A lysine on one helix of an RNA-binding protein from Peptostreptococcaceae marked the site studied here, alongside a phenylalanine, a neighbouring loop and a strand. The binder was a nanobody, numbered sequentially rather than by an antibody scheme. All structures and effects on binding were computed, reflecting a prediction model's judgement of the interface and no measurement.

Target sequence: MSDEVENWESDIITRDGYFDVLNIKEKYNITDINFIKPGVGETTRVLLRRVPYKILVKDLNDKSLDHIFILAKEKNVEVEQMDLKAYKCCGIIKNMKDI

Starting nanobody: QVQLQESGGGLVQAGGSLRLSCAASGRGVSKFPFGWFRQAPGKEREFVAAVDKSGENTYYADSVKGRFTISRDNAKNTVFLQMNSLKPEDTAVYYCAGQEVVTSLGRPDLYDYWGKGTQVTVSS

Modelled complex:
Amino acid sequence: MSDEVENWESDIITRDGYFDVLNIKEKYNITDINFIKPGVGETTRVLLRRVPYKILVKDLNDKSLDHIFILAKEKNVEVEQMDLKAYKCCGIIKNMKDI
Amino acid sequence: QVQLQESGGGLVQAGGSLRLSCAASGRGVSKFPFGWFRQAPGKEREFVAAVDKSGENTYYADSVKGRFTISRDNAKNTVFLQMNSLKPEDTAVYYCAGQEVVTSLGRPDLYDYWGKGTQVTVSS
């Protein structure tokens, strides 16, 4: 079926993906790992639903992420480069305890 | 208000070199990434090079890699584009641009502040 490409493959968690999340948690002193939303799909959903604290990307010139760059600009959300192993990008939601 | 002013353009022979400068003034400019863009007549503005706020990370269009070098002097809030091995195809108006909120470095529509441009002409 030509539609099987619509499957959830981009959401599969790998060992390198897990380490991406742990490195982000440590770098930004995030207390709740659930505030780290790795992947293009998750980052897009975060940007559509709320104003994240920050977006991380592997490559600030990655044209496949243009929709994320545009959404981030519209919501005044900073995008920062980080050497991610598995993911192209990640959204960070603020820790609500710090409000 | 943020202001950007380019200088250093001119006429140069193919194979020659030219150095462009961009003086930035205004609140917060030390925190901006900056980019150089260029526009030839009848063409769309295209990305040339960008540098982050620290000056440590630089990015280049494939067409200029190895020939052009972007740098910045944060003490003077000045951005430079050293252009070596110039070709007639490099002829364009060159623009300095800055982003207040960092996003993509290669899309001109995402830059907030622009200089007036400086003409670079490379004769064959």

The starting design engaged the target through CDR3. Binder V102 and L105 formed backbone hydrogen bonds with target V79 in the strand and L60 in the loop, respectively. Binder R107 and D112 formed salt bridges with target D66 and K73, both helical. Each mutant was built on and compared with the template, meaning the best design so far.

S104->V/L105->H ranked worse than the starting design. Binder S104 had hydrogen-bonded to the backbone of target L60 and touched F69, while L105 had rested against L60. The swaps removed a hydroxyl and put a polar ring beside a hydrophobic residue. The mutant could not be placed reliably, and either swap could have been responsible.

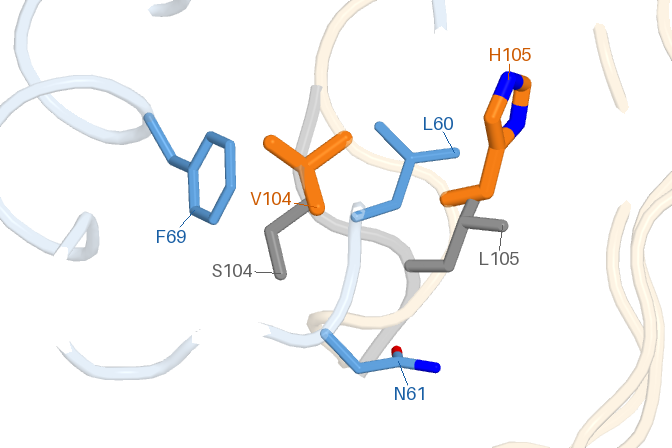
S104->V/L105->H near target L60, N61 and F69, with old side chains in gray, new ones in orange and target residues in blue. Each close-up shows one of several predicted models, with close polar atoms joined by dashes; some don't hold up in repeat predictions, and the text doesn't count them.

T103->S was a better predicted binder and became the template. The threonine had sat against target A72, K73 and V79, whereas serine only grazed L60, F69 and V79. Binder V102 traded its backbone bond with V79 for nonpolar contact. Dropping a methyl group may have let CDR3 settle more easily into a tight space.

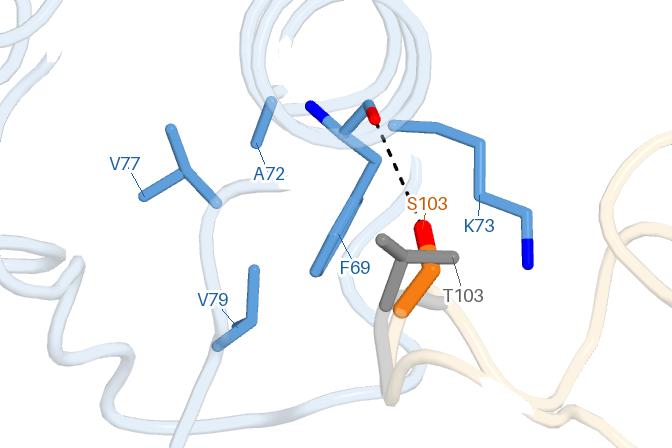
T103->S with target F69, A72, K73, V77 and V79.

S103->K scored far below the template. Serine's light contacts gave way to an uncertain binding mode. A long, charged side chain probably fitted poorly among target L60, F69 and V79, all hydrophobic.

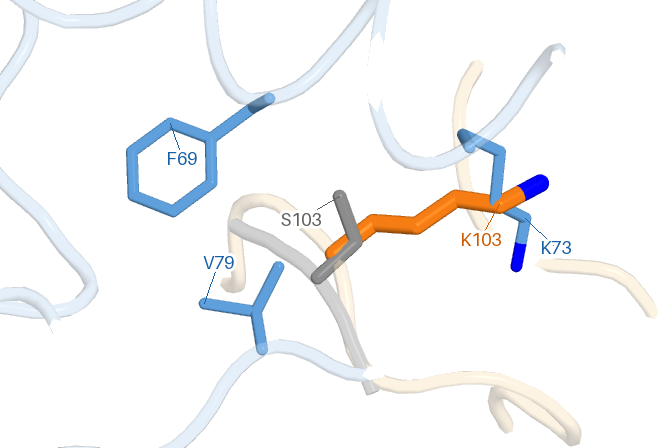
S103->K laid onto the earlier design's pose, with target F69, K73 and V79.

L110->G left the ranking about unchanged, and the template was kept. Leucine had lain against target K73 and hydrogen-bonded to it through the backbone. Glycine preserved that bond, suggesting that the side-chain contact added little.

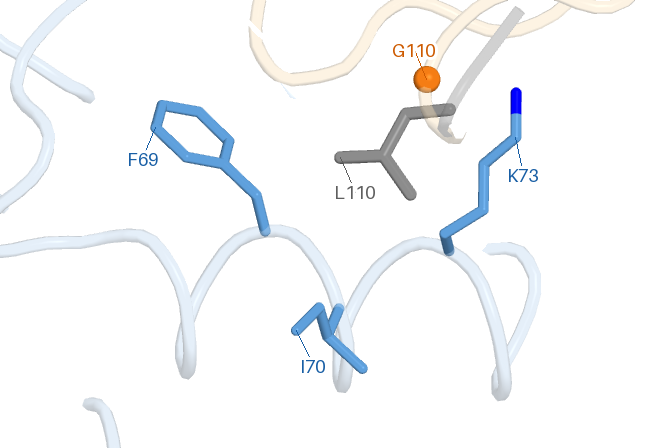
L110->G with target F69, I70 and K73.

L110->V underperformed in silico, with no dependable pose to show whether the K73 contacts survived. Since glycine was tolerated, lost bulk seemed an unlikely cause. Valine branches close to the backbone and may have disturbed the loop's shape.

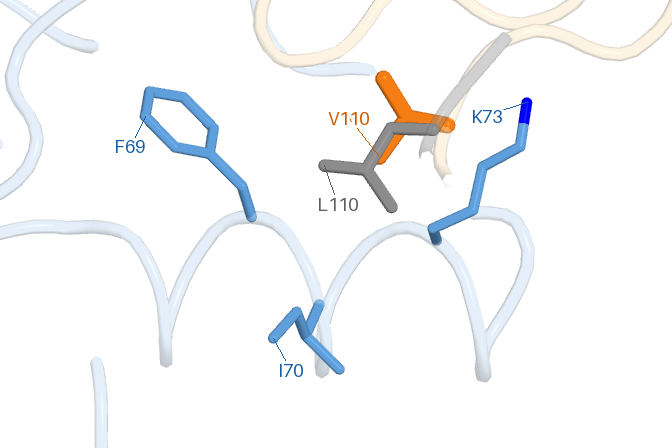
L110->V with target F69, I70 and K73.

G106->S/L110->V was expected to be a weaker binder. The template's backbone bonds from G106 to target N61 and from L110 to K73 could not be traced in the uncertain model. Valine had already been unfavorable alone, so this said little about the serine.

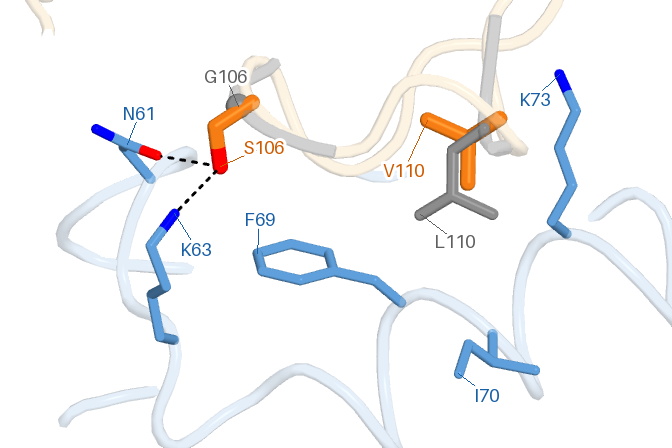
G106->S/L110->V with target N61, K63, F69, I70 and K73.

L105->F ranked worse. Leucine had met target L60 with both backbone and side chain, but the phenylalanine mutant found no convincing placement. The ring was hydrophobic too, so its size or shape was the likelier problem.

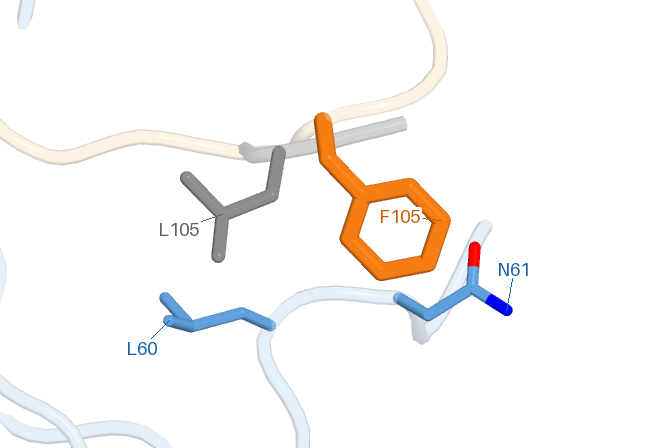
L105->F with target L60 and N61.

L110->I was a far poorer predicted binder, and its position against target K73 was left unresolved. Isoleucine matches leucine in size but branches like valine, which supported the idea that branching near the backbone was unwelcome here.

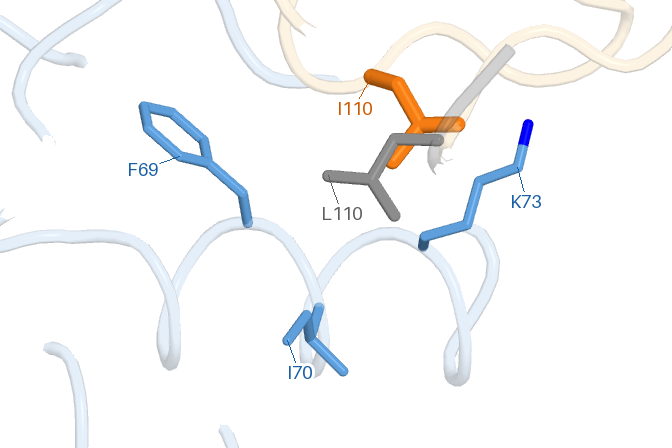
L110->I with target F69, I70 and K73.

L110->D also scored below the template. Aspartate might in principle have paired with target K73, which leucine had touched, but no trustworthy pose emerged. The contacts did not explain the loss.

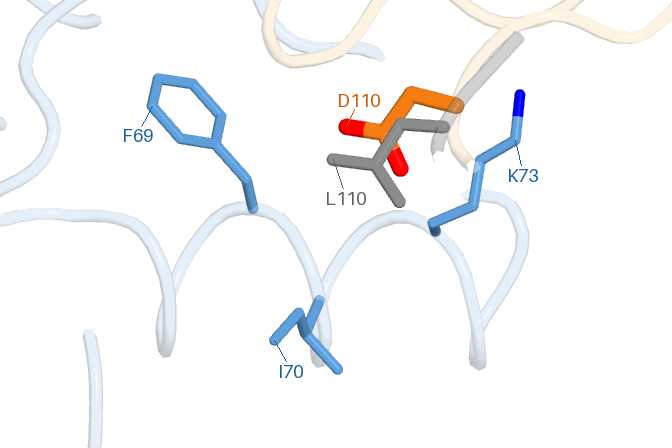
L110->D with target F69, I70 and K73.

D112->N ranked about level and was not adopted. The neutral amide lost the salt bridge to target K73 and found no lasting partner, and the backbone bond from binder L110 to K73 disappeared too. The charge pair apparently contributed little, as is common for solvent-exposed salt bridges.

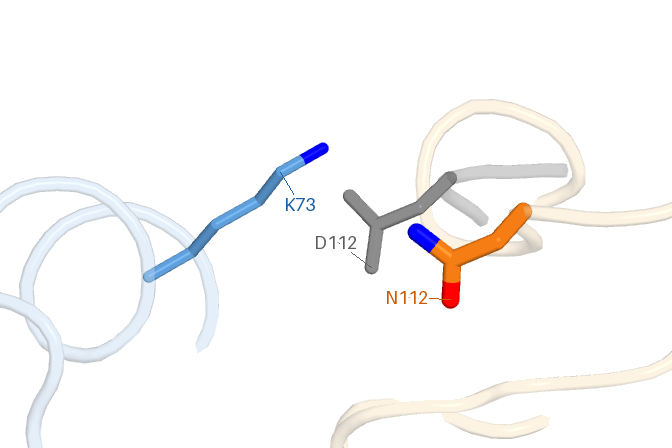
D112->N with target K73.

G106->Y performed much like the template, which stayed in place. Instead of glycine's backbone bond to target N61, tyrosine lay along N61 and K63 and hydrogen-bonded to D66. Binder V102 also reached target E78 and recovered its backbone bond with V79. There was evidently room for a large side chain, although the added contacts brought no net predicted gain.

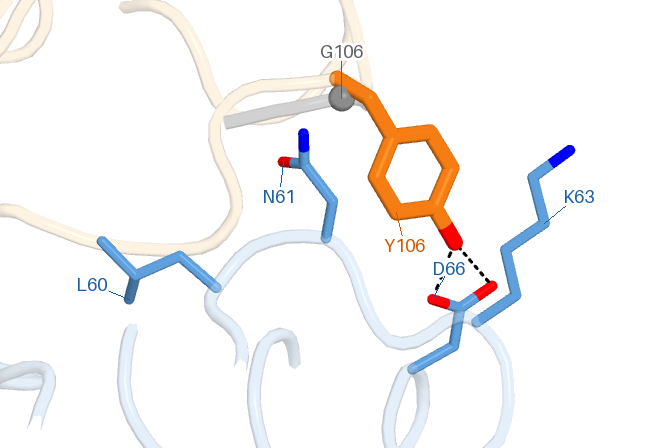
G106->Y with target L60, N61, K63 and D66.

L105->N ranked far worse, leaving no credible model of the contacts with target L60. Asparagine is close to leucine in size but polar, so the result suggested that L60 needed a hydrophobic neighbour.

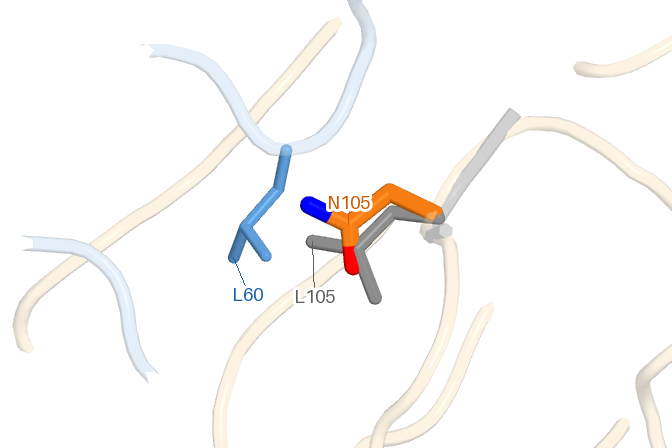
L105->N with target L60.

S104->F was expected to bind more weakly. Serine had bonded to the backbone of target L60 and touched F69, whereas the mutant's docking was uncertain. Phenylalanine could not make that side-chain bond and may have crowded the space between loop and helix.

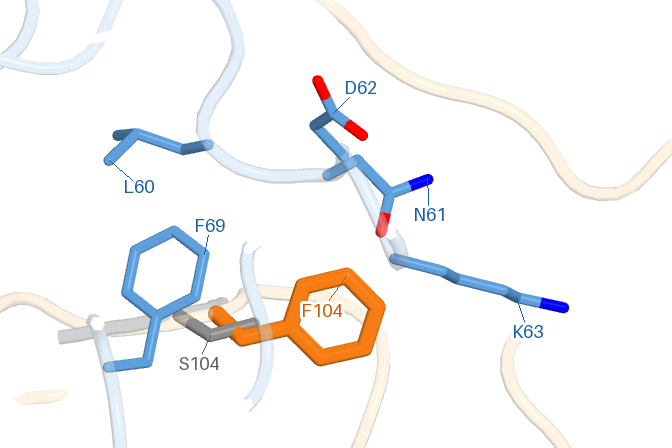
S104->F with target L60, N61, D62, K63 and F69.

D112->Q made no appreciable difference to the ranking and was set aside. The salt bridge was again lost, the backbone bond to target K73 passed from binder L110 to D109, and V102 lost contact with target V79. Like asparagine, glutamine suggested that the negative charge was dispensable.

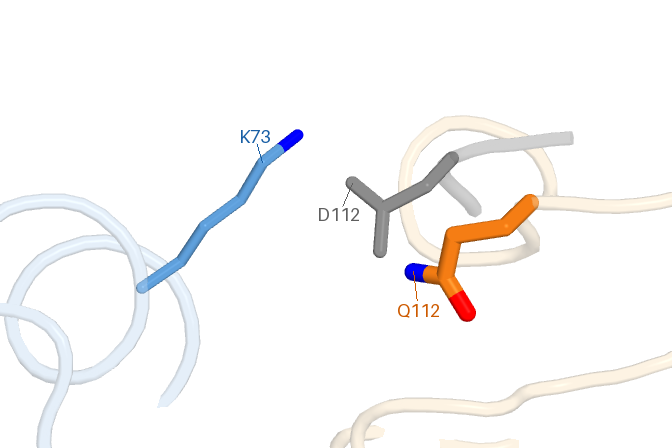
D112->Q with target K73.

S103->R/L110->F underperformed by a wide margin in silico. Large side chains replaced the serine near target L60, F69 and V79 and the leucine at K73, and the complex could not be modelled with confidence. Arginine echoed the earlier lysine at 103, but the effects of the two swaps could not be separated.

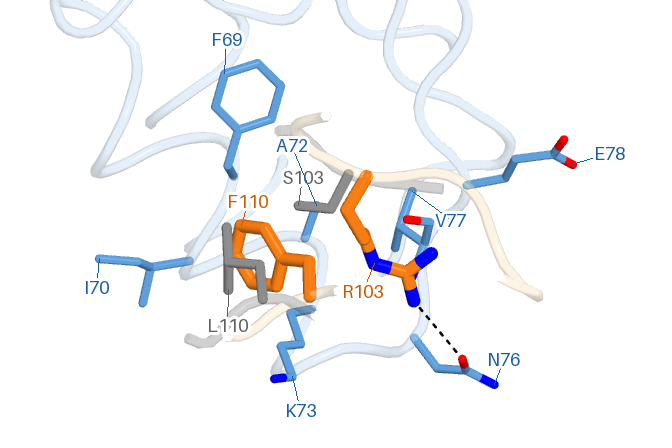
S103->R/L110->F with target F69, I70, A72, K73, N76, V77 and E78.

G106->S on its own outperformed the template in silico and replaced it. Serine kept the backbone bond to target N61 and added close contact with that residue, while binder V102 returned from nonpolar contact to backbone bonding with target V79. A small polar side chain plausibly suited this polar stretch of the target's loop. The earlier loss with G106->S/L110->V therefore pointed to the valine.

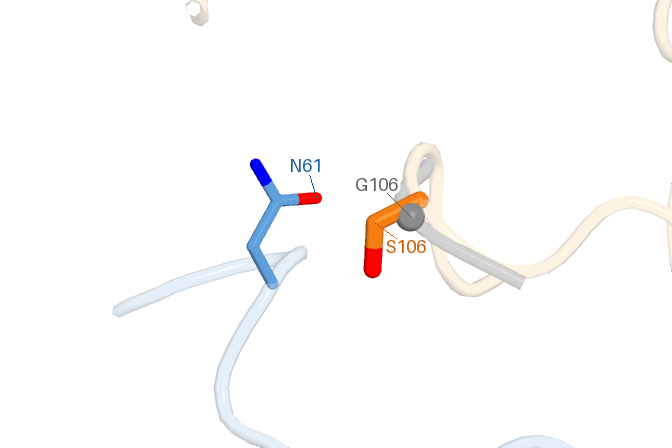
G106->S with target N61.

E100->R/L105->V scored far above the template and was carried forward. Neither glutamate nor arginine at 100 held a steady contact with the target. Valine at 105 kept both the backbone bond and the hydrophobic contact with target L60, and also touched N61. Binder S106 gained a hydrogen bond to N61, V102 gave up its backbone bond with V79 to nestle against L60 and V79, and V101 let go of target K73 and N76. The compact valine may have fitted the target's loop more closely, or the charge reversal may have acted indirectly, but neither swap was tried alone.

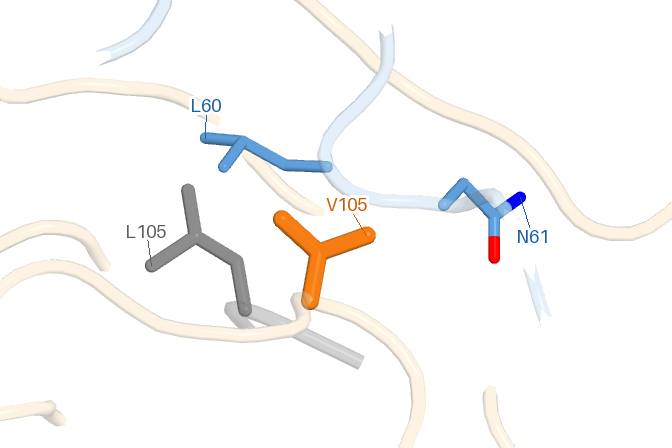
L105->V with target L60 and N61.

That mutant was the best design overall. It carried E100->R/T103->S/L105->V/G106->S, ranked far better than the starting design and had a confidently predicted interface.

Final nanobody: QVQLQESGGGLVQAGGSLRLSCAASGRGVSKFPFGWFRQAPGKEREFVAAVDKSGENTYYADSVKGRFTISRDNAKNTVFLQMNSLKPEDTAVYYCAGQRVVSSVSRPDLYDYWGKGTQVTVSS

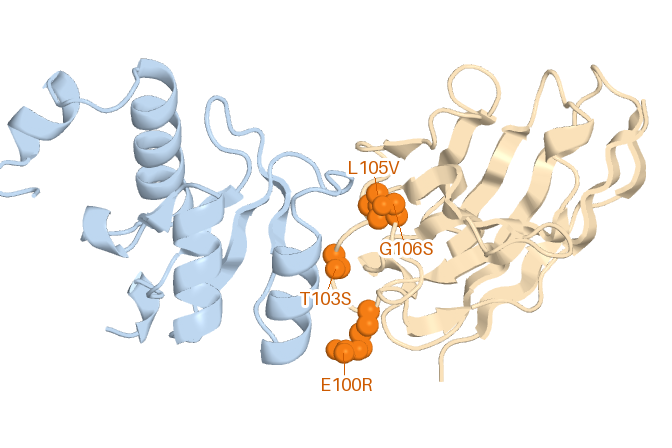
The final complex, with the target in pale blue, the binder in pale orange and side chains that differ from the start as orange spheres.

Overall, the predictions favored a CDR3 fitted closely to the target's L60–N61 loop. In the final model, target L60 was met by binder V102, V105 and Y59 of CDR2, with V102 also covering V79. Binder S104 touched target F69, S106 hydrogen-bonded to N61 and K63, and R107, which was never varied, paired with D66. At target K73, binder L110 and D112 remained in contact, but glycine at 110 or an amide at 112 cost little.

The preferred side chains were mostly small: serine at 103, 104 and 106, and an aliphatic residue at 105, with valine best in the company of R100. The swaps to avoid, by these predictions, were long basic residues at 103, phenylalanine at 104, aromatic or polar residues at 105, and valine, isoleucine or aspartate at 110.